Designing a helical minibinder against a Synechococcus cyclic nucleotide-binding domain-containing protein

The surface our binder covers is a largely hydrophobic stretch along the target's C-terminal helix, together with neighbouring short helices and a strand-and-loop edge bearing a tryptophan. The target is a cyclic nucleotide-binding domain-containing protein from an unclassified Synechococcus.

Target sequence: MSQSTPELSTIAALSGSRPTRHVKAGDIIFQPGDHGDVLYGVVSGTIALTWGSELSETVGPGGCFGVGALVDPEHRRFGTATAISDAELLEMDRPEFLFAVQELPMFGLEMLHDLECRLQELKRSVAER

Starting binder, 65 residues: SMSLEEILEVLERVADSGSKNALYQALDAANILRFFMEELGADPEILERIDAIKERIKERLEAMQ

Every structure and every verdict on binding here comes from computation, and none from experiment.

At the start, the binder's first helix lies along target L119 to V126, while its second runs from target W51 to a hydrophobic patch around F97 and M111. Each design is compared with the incumbent, the best so far.

1. We begin with I32T, in the second helix, where isoleucine rests against target V67, G68 and L115. The swap is predicted to be deleterious. Threonine only grazes these residues, which suggests that a smaller, more polar side chain underfills this nonpolar spot.

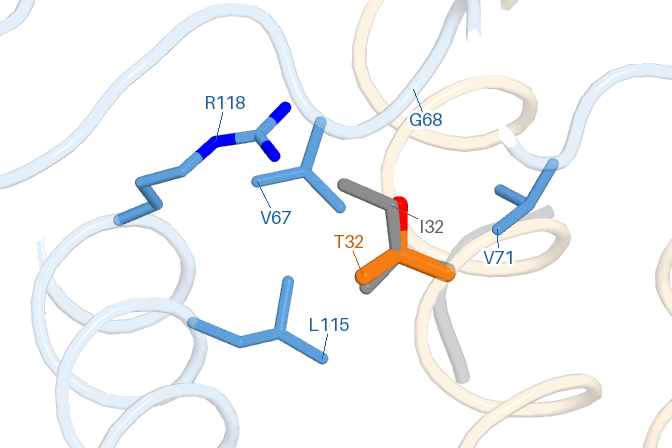
I32T beside target V67, G68 and L115, with the old side chain gray, the new one orange and target residues blue. Here and below, any dashes link polar atoms that lie close in one sampled model; the text counts only contacts that most of the models share.

2. Next come A22H, A26P and A29P, replacing second-helix alanines that lightly brush the target around L55, L119 and L122. Predicted affinity is lower. P29 does reach target L119, but binder Y24 loses target F78. Proline cannot donate a backbone hydrogen bond, so two of them may strain the helix.

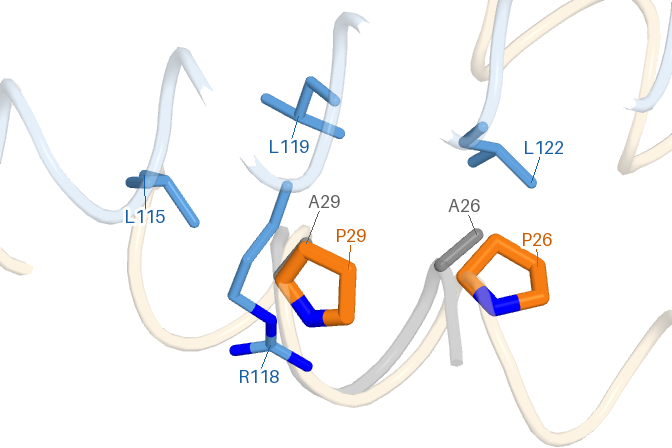
A29P and A26P near target L115, L119 and L122.

3. This design combines I7M and V10R, at first-helix contacts with target L119 and K123, with I32G over target V67 and L115. Predicted affinity falls sharply, and no reliable pose emerges. Losing the side chain at 32 is a plausible cause, though the three swaps cannot be separated.

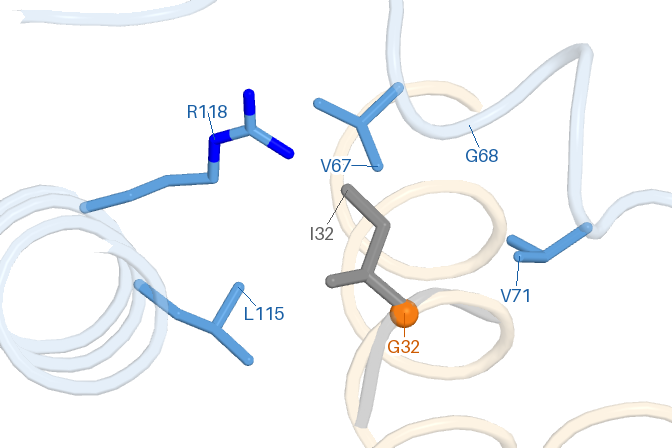
I32G, laid onto the earlier pose, with target V67, G68 and L115.

4. Now take M2I, L11M and F36I. M2 lies against target E116, L119 and Q120, L11 against L119, and F36 against V101, G108, M111 and L112. The combination is predicted to be deleterious. M11 and I36 keep their partners, whereas I2 retains only E116 and loses its backbone hydrogen bond, perhaps loosening the binder's N-terminus.

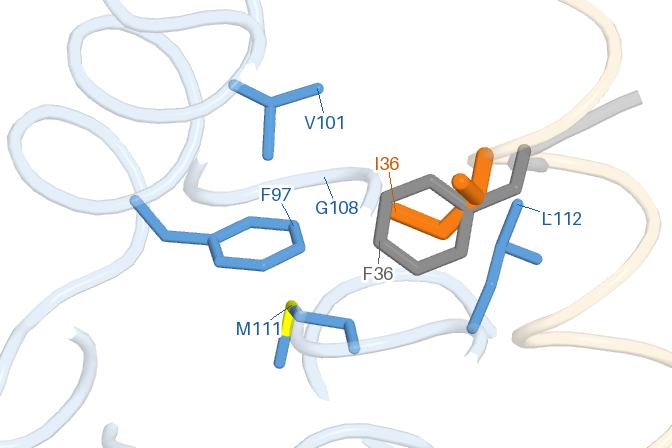
F36I among target V101, G108, M111 and L112.

5. Here we have I7M, D28S and I32K. I7 touches target L119, D28 meets W51 and forms a salt bridge with R118, and I32 covers V67 and L115. Predicted affinity is far lower, with no trustworthy pose. Burying a lysine in a nonpolar site is probably costly, and serine also removes the charge facing R118.

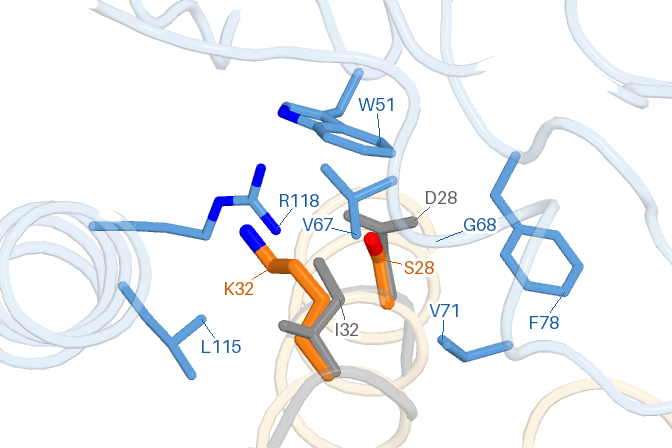
I32K and D28S, laid onto the earlier pose, with target W51, V67, L115 and R118.

6. Q25M, D28L and F35I all sit on the second helix. Q25 hydrogen-bonds to target E57, D28 pairs with R118, and F35 nestles among V71, F97, L98 and V101. Together they are predicted to be strongly deleterious. The pose is too uncertain to read, but giving up two polar interactions and an aromatic ring may be too much at once.

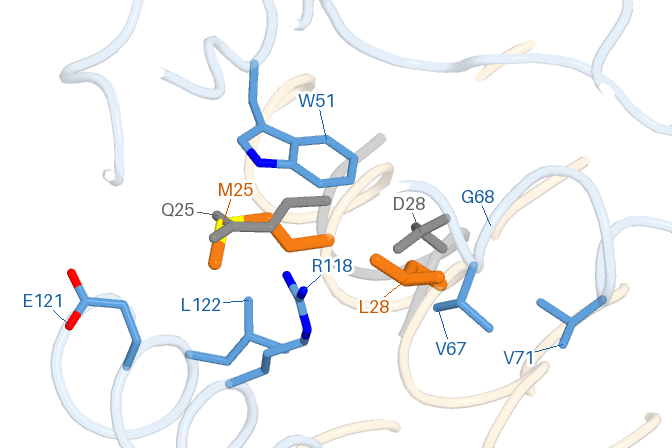
Q25M and D28L with target W51, R118 and L122.

7. A29L changes an alanine that scarcely reaches target L115, R118 and L119. Predicted affinity is higher, and this design becomes the incumbent. Leucine makes solid contact with all three and with L122. It likely fills a hydrophobic gap against the target's helix while suiting the binder's own helical backbone.

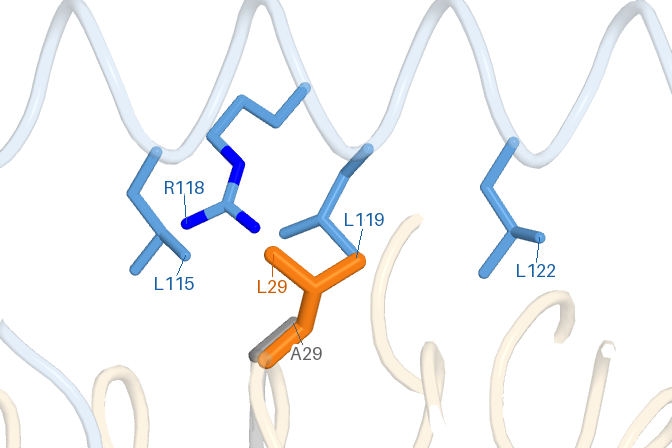
A29L facing target L115, R118, L119 and L122.

8. Consider R13E, N21T and D28E. R13 leans on target V126, N21 hydrogen-bonds to the backbone of W51, and D28 pairs with R118. The result is a large drop in predicted affinity. E13 keeps V126, but T21 shifts to target S56 and E28 to V67. Losing the hold around W51 may be what matters, though no swap is isolated.

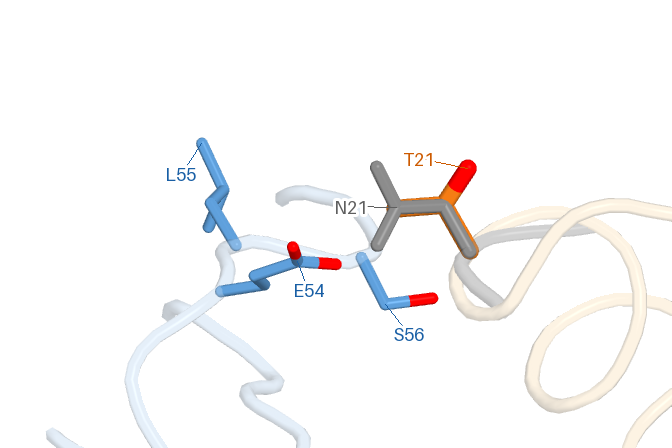
N21T with target E54, L55 and S56, the old binder laid onto the new pose.

9. S19N alters a binder loop residue with no consistent target contact. It is predicted to be neutral, so the incumbent stays. Asparagine only skims target R129, apparently too little to matter.

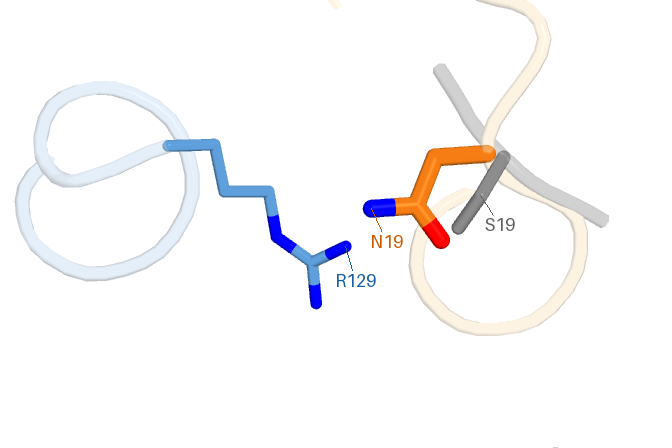
S19N near target R129.

10. Then come E6V, L29Y and F35W. E6 hardly touches target K123, L29 lies between L115 and L122, and F35 sits in the patch around F97. Predicted affinity is much lower. V6 and W35 keep the same partners, while Y29 hydrogen-bonds to target E57 and lets go of L122. The larger rings may fit poorly, although the contacts alone do not explain so large a loss.

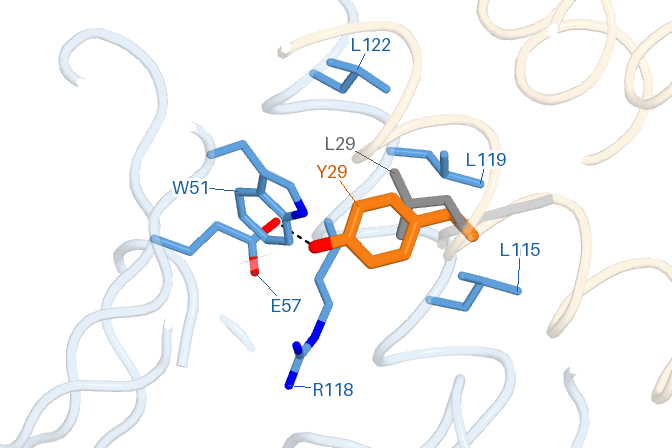
L29Y with target E57, L115, L119 and L122.

11. We turn to N21D, A22D and N31K. N21 holds the backbone of target W51, A22 brushes L55, and N31 hydrogen-bonds to D72. This set is predicted to be beneficial, and all three swaps carry forward. D21 hydrogen-bonds to the backbone of target S53, E54 and L55, D22 forms a salt bridge with R129, and K31 lies against G68 and D72. Binder K54 also pairs with target D72. Better polar complementarity is the likely reason, with the credit shared.

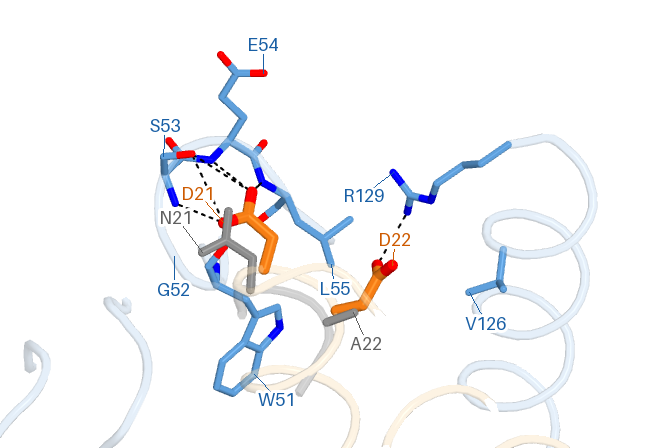
N21D and A22D with target W51 through L55 and R129.

12. V14I, Q25N and L29F change three contacts: V14 with target L122, Q25 with W51, L55 and E57, and L29 with L115, R118, L119 and L122. Predicted affinity drops steeply. I14 keeps L122, N25 trades its E57 hydrogen bond for R118, and F29 retains only L115 and L119. As with tyrosine, a rigid ring at 29 may fit less well than leucine.

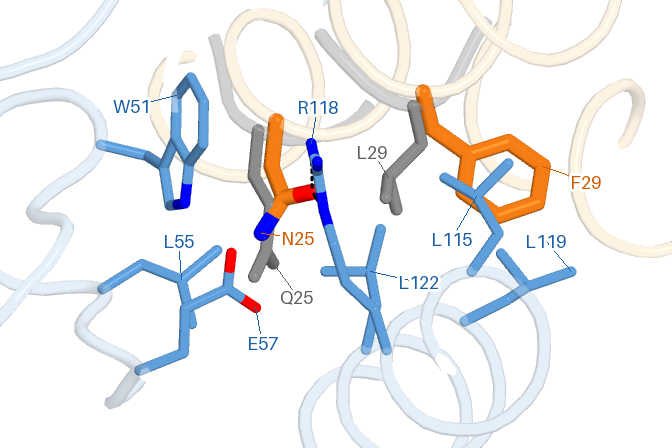
Q25N and L29F with target E57, L115, R118 and L119.

13. Next are I7M, V14A and D22E, whose current residues touch target L119, L122 and R129, respectively. Predicted affinity is higher, giving a new incumbent with all three. M7 adds target E116, and A14 still meets L122. E22 keeps the salt bridge, hydrogen-bonds to S125 and lies along L122 and V126. Its extra reach may help, possibly with room made by the smaller A14.

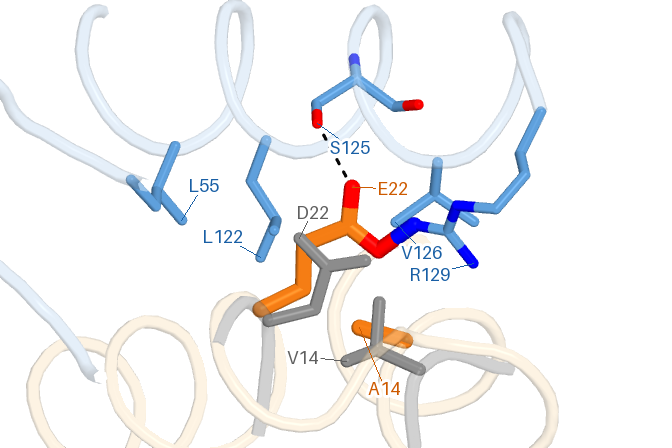
D22E and V14A with target L122, S125, V126 and R129.

14. L27Y, D28F and I32M replace residues touching target F78, the W51 and R118 pair, and the site around V67, respectively. The design is predicted to be strongly deleterious. Y27 keeps F78 and M32 stays near V67, but F28 moves to V67 and G68, and binder D21 loses W51 and nears the like-charged target E54. Extra bulk may be displacing the helix.

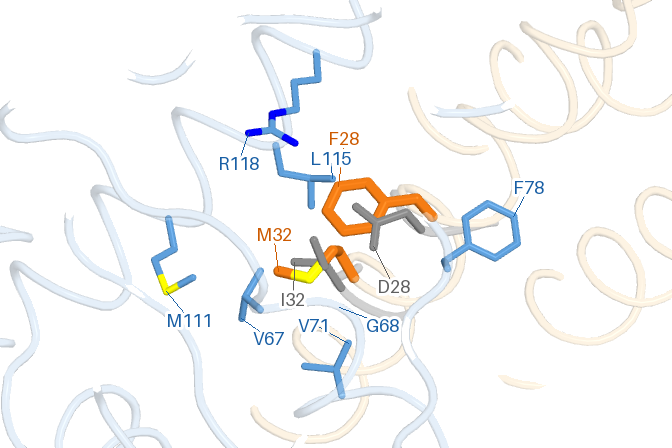
I32M and D28F with target V67, G68, L115 and R118.

15. E22Q removes the charge from the residue that meets target L122, S125, V126 and R129. Predicted affinity is essentially unchanged, and we keep glutamate. Glutamine loses the salt bridge yet preserves the packing and hydrogen bonding to S125, so length and polarity seem to count for more than charge.

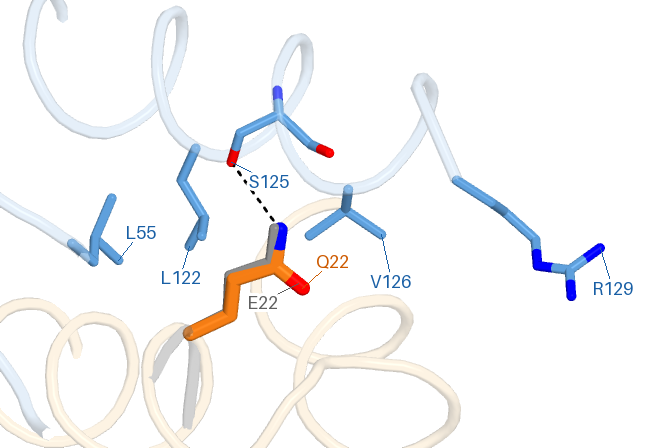
E22Q with target L122, S125, V126 and R129.

16. F35P replaces the ring lying against target V71, F97 and L98. On its own, this swap makes predicted affinity far lower. Proline touches only V71, and binder K54 loses its salt bridge to target D72. Both an emptied hydrophobic patch and a disturbed helix probably contribute.

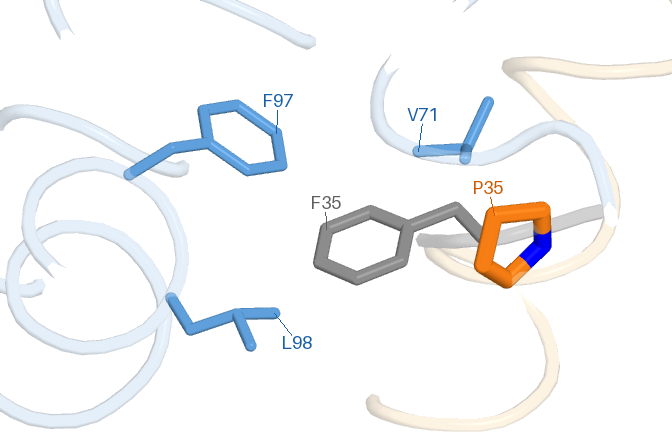
F35P with target V71, F97 and L98.

17. G18W changes a binder loop glycine that just reaches target R129. The swap is predicted to be deleterious. Tryptophan settles on target L122 and V126, but binder V10 and A14 lose L122, and R13 loses V126. The ring appears to displace existing contacts, and the loop may also miss glycine's flexibility.

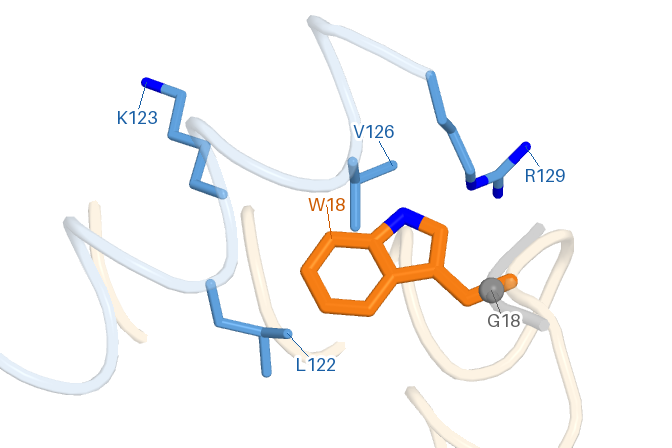
G18W with target L122, V126 and R129.

18. D28E, now alone, lengthens the acid that touches target W51 and pairs with R118. It is predicted to be neutral, and aspartate stays. Glutamate keeps W51 and exchanges the salt bridge for a hydrogen bond to the backbone of target G68. That bridge thus looks replaceable, and this swap alone is unlikely to explain design 8.

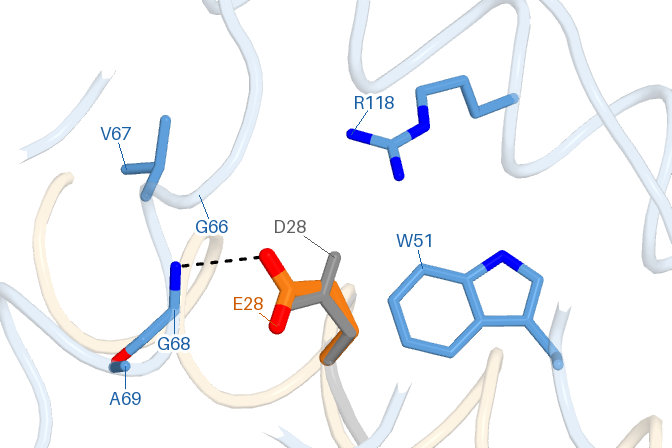
D28E with target W51, G68 and R118.

19. Here the swaps are M2H, E22Q and D28W. M2 holds target E116, L119 and Q120, E22 engages S125 and R129, and D28 meets W51 and R118. Predicted affinity is much lower. H2 makes no lasting contact, W28 spreads across target W51, H75 and F78, and binder D21 and Y24 lose W51. Since E22Q alone is predicted to be neutral, suspicion falls on the other two.

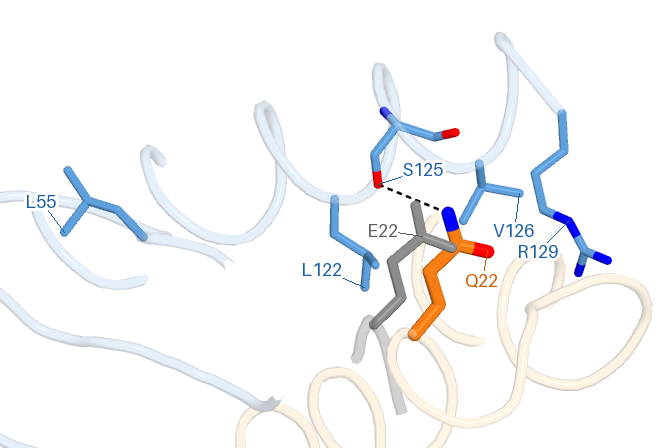
E22Q beside target L122, S125, V126 and R129.

The best design overall is design 13, which carries I7M, V14A, N21D, A22E, A29L and N31K. Its predicted affinity is far higher than that of the starting binder, and its interface is modelled with confidence.

Final sequence: SMSLEEMLEVLERAADSGSKDELYQALDLAKILRFFMEELGADPEILERIDAIKERIKERLEAMQ

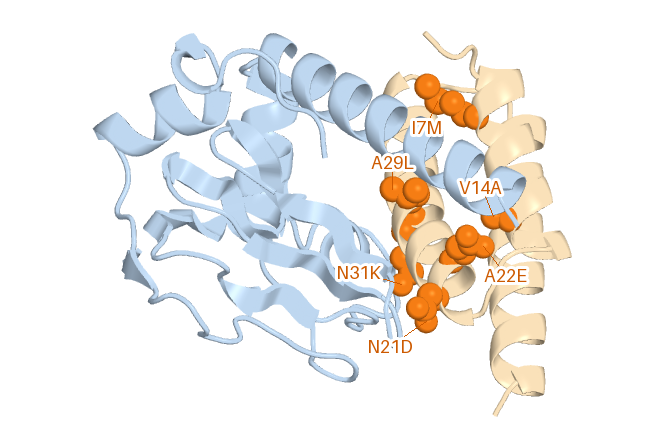
The final complex, with the target pale blue, the binder pale orange and side chains that differ from the start as orange spheres.

So what does this target want? The predictions favor a hydrophobic core on the binder's second helix: leucine at 29 against target L115 through L122, isoleucine at 32 over V67 and L115, and phenylalanine at 35 against V71, F97 and L98. Single swaps support each of these. Binder F36 extends the core to target M111 and L112, while M2 and M7 cover E116 and L119, though these are tested only in combinations.

Around that core, the predictions favor polar side chains: aspartate at 21 for the backbone of target S53 to L55, glutamine at 25 for E57, glutamate or glutamine at 22 for S125, either acid at 28 beside W51, and lysine at 31 near D72. The case for 21, 25 and 31 rests on grouped swaps. They disfavor prolines in the second helix, small or polar residues at 32 and tryptophan at 18, and, less certainly, aromatic rings at 28 or 29.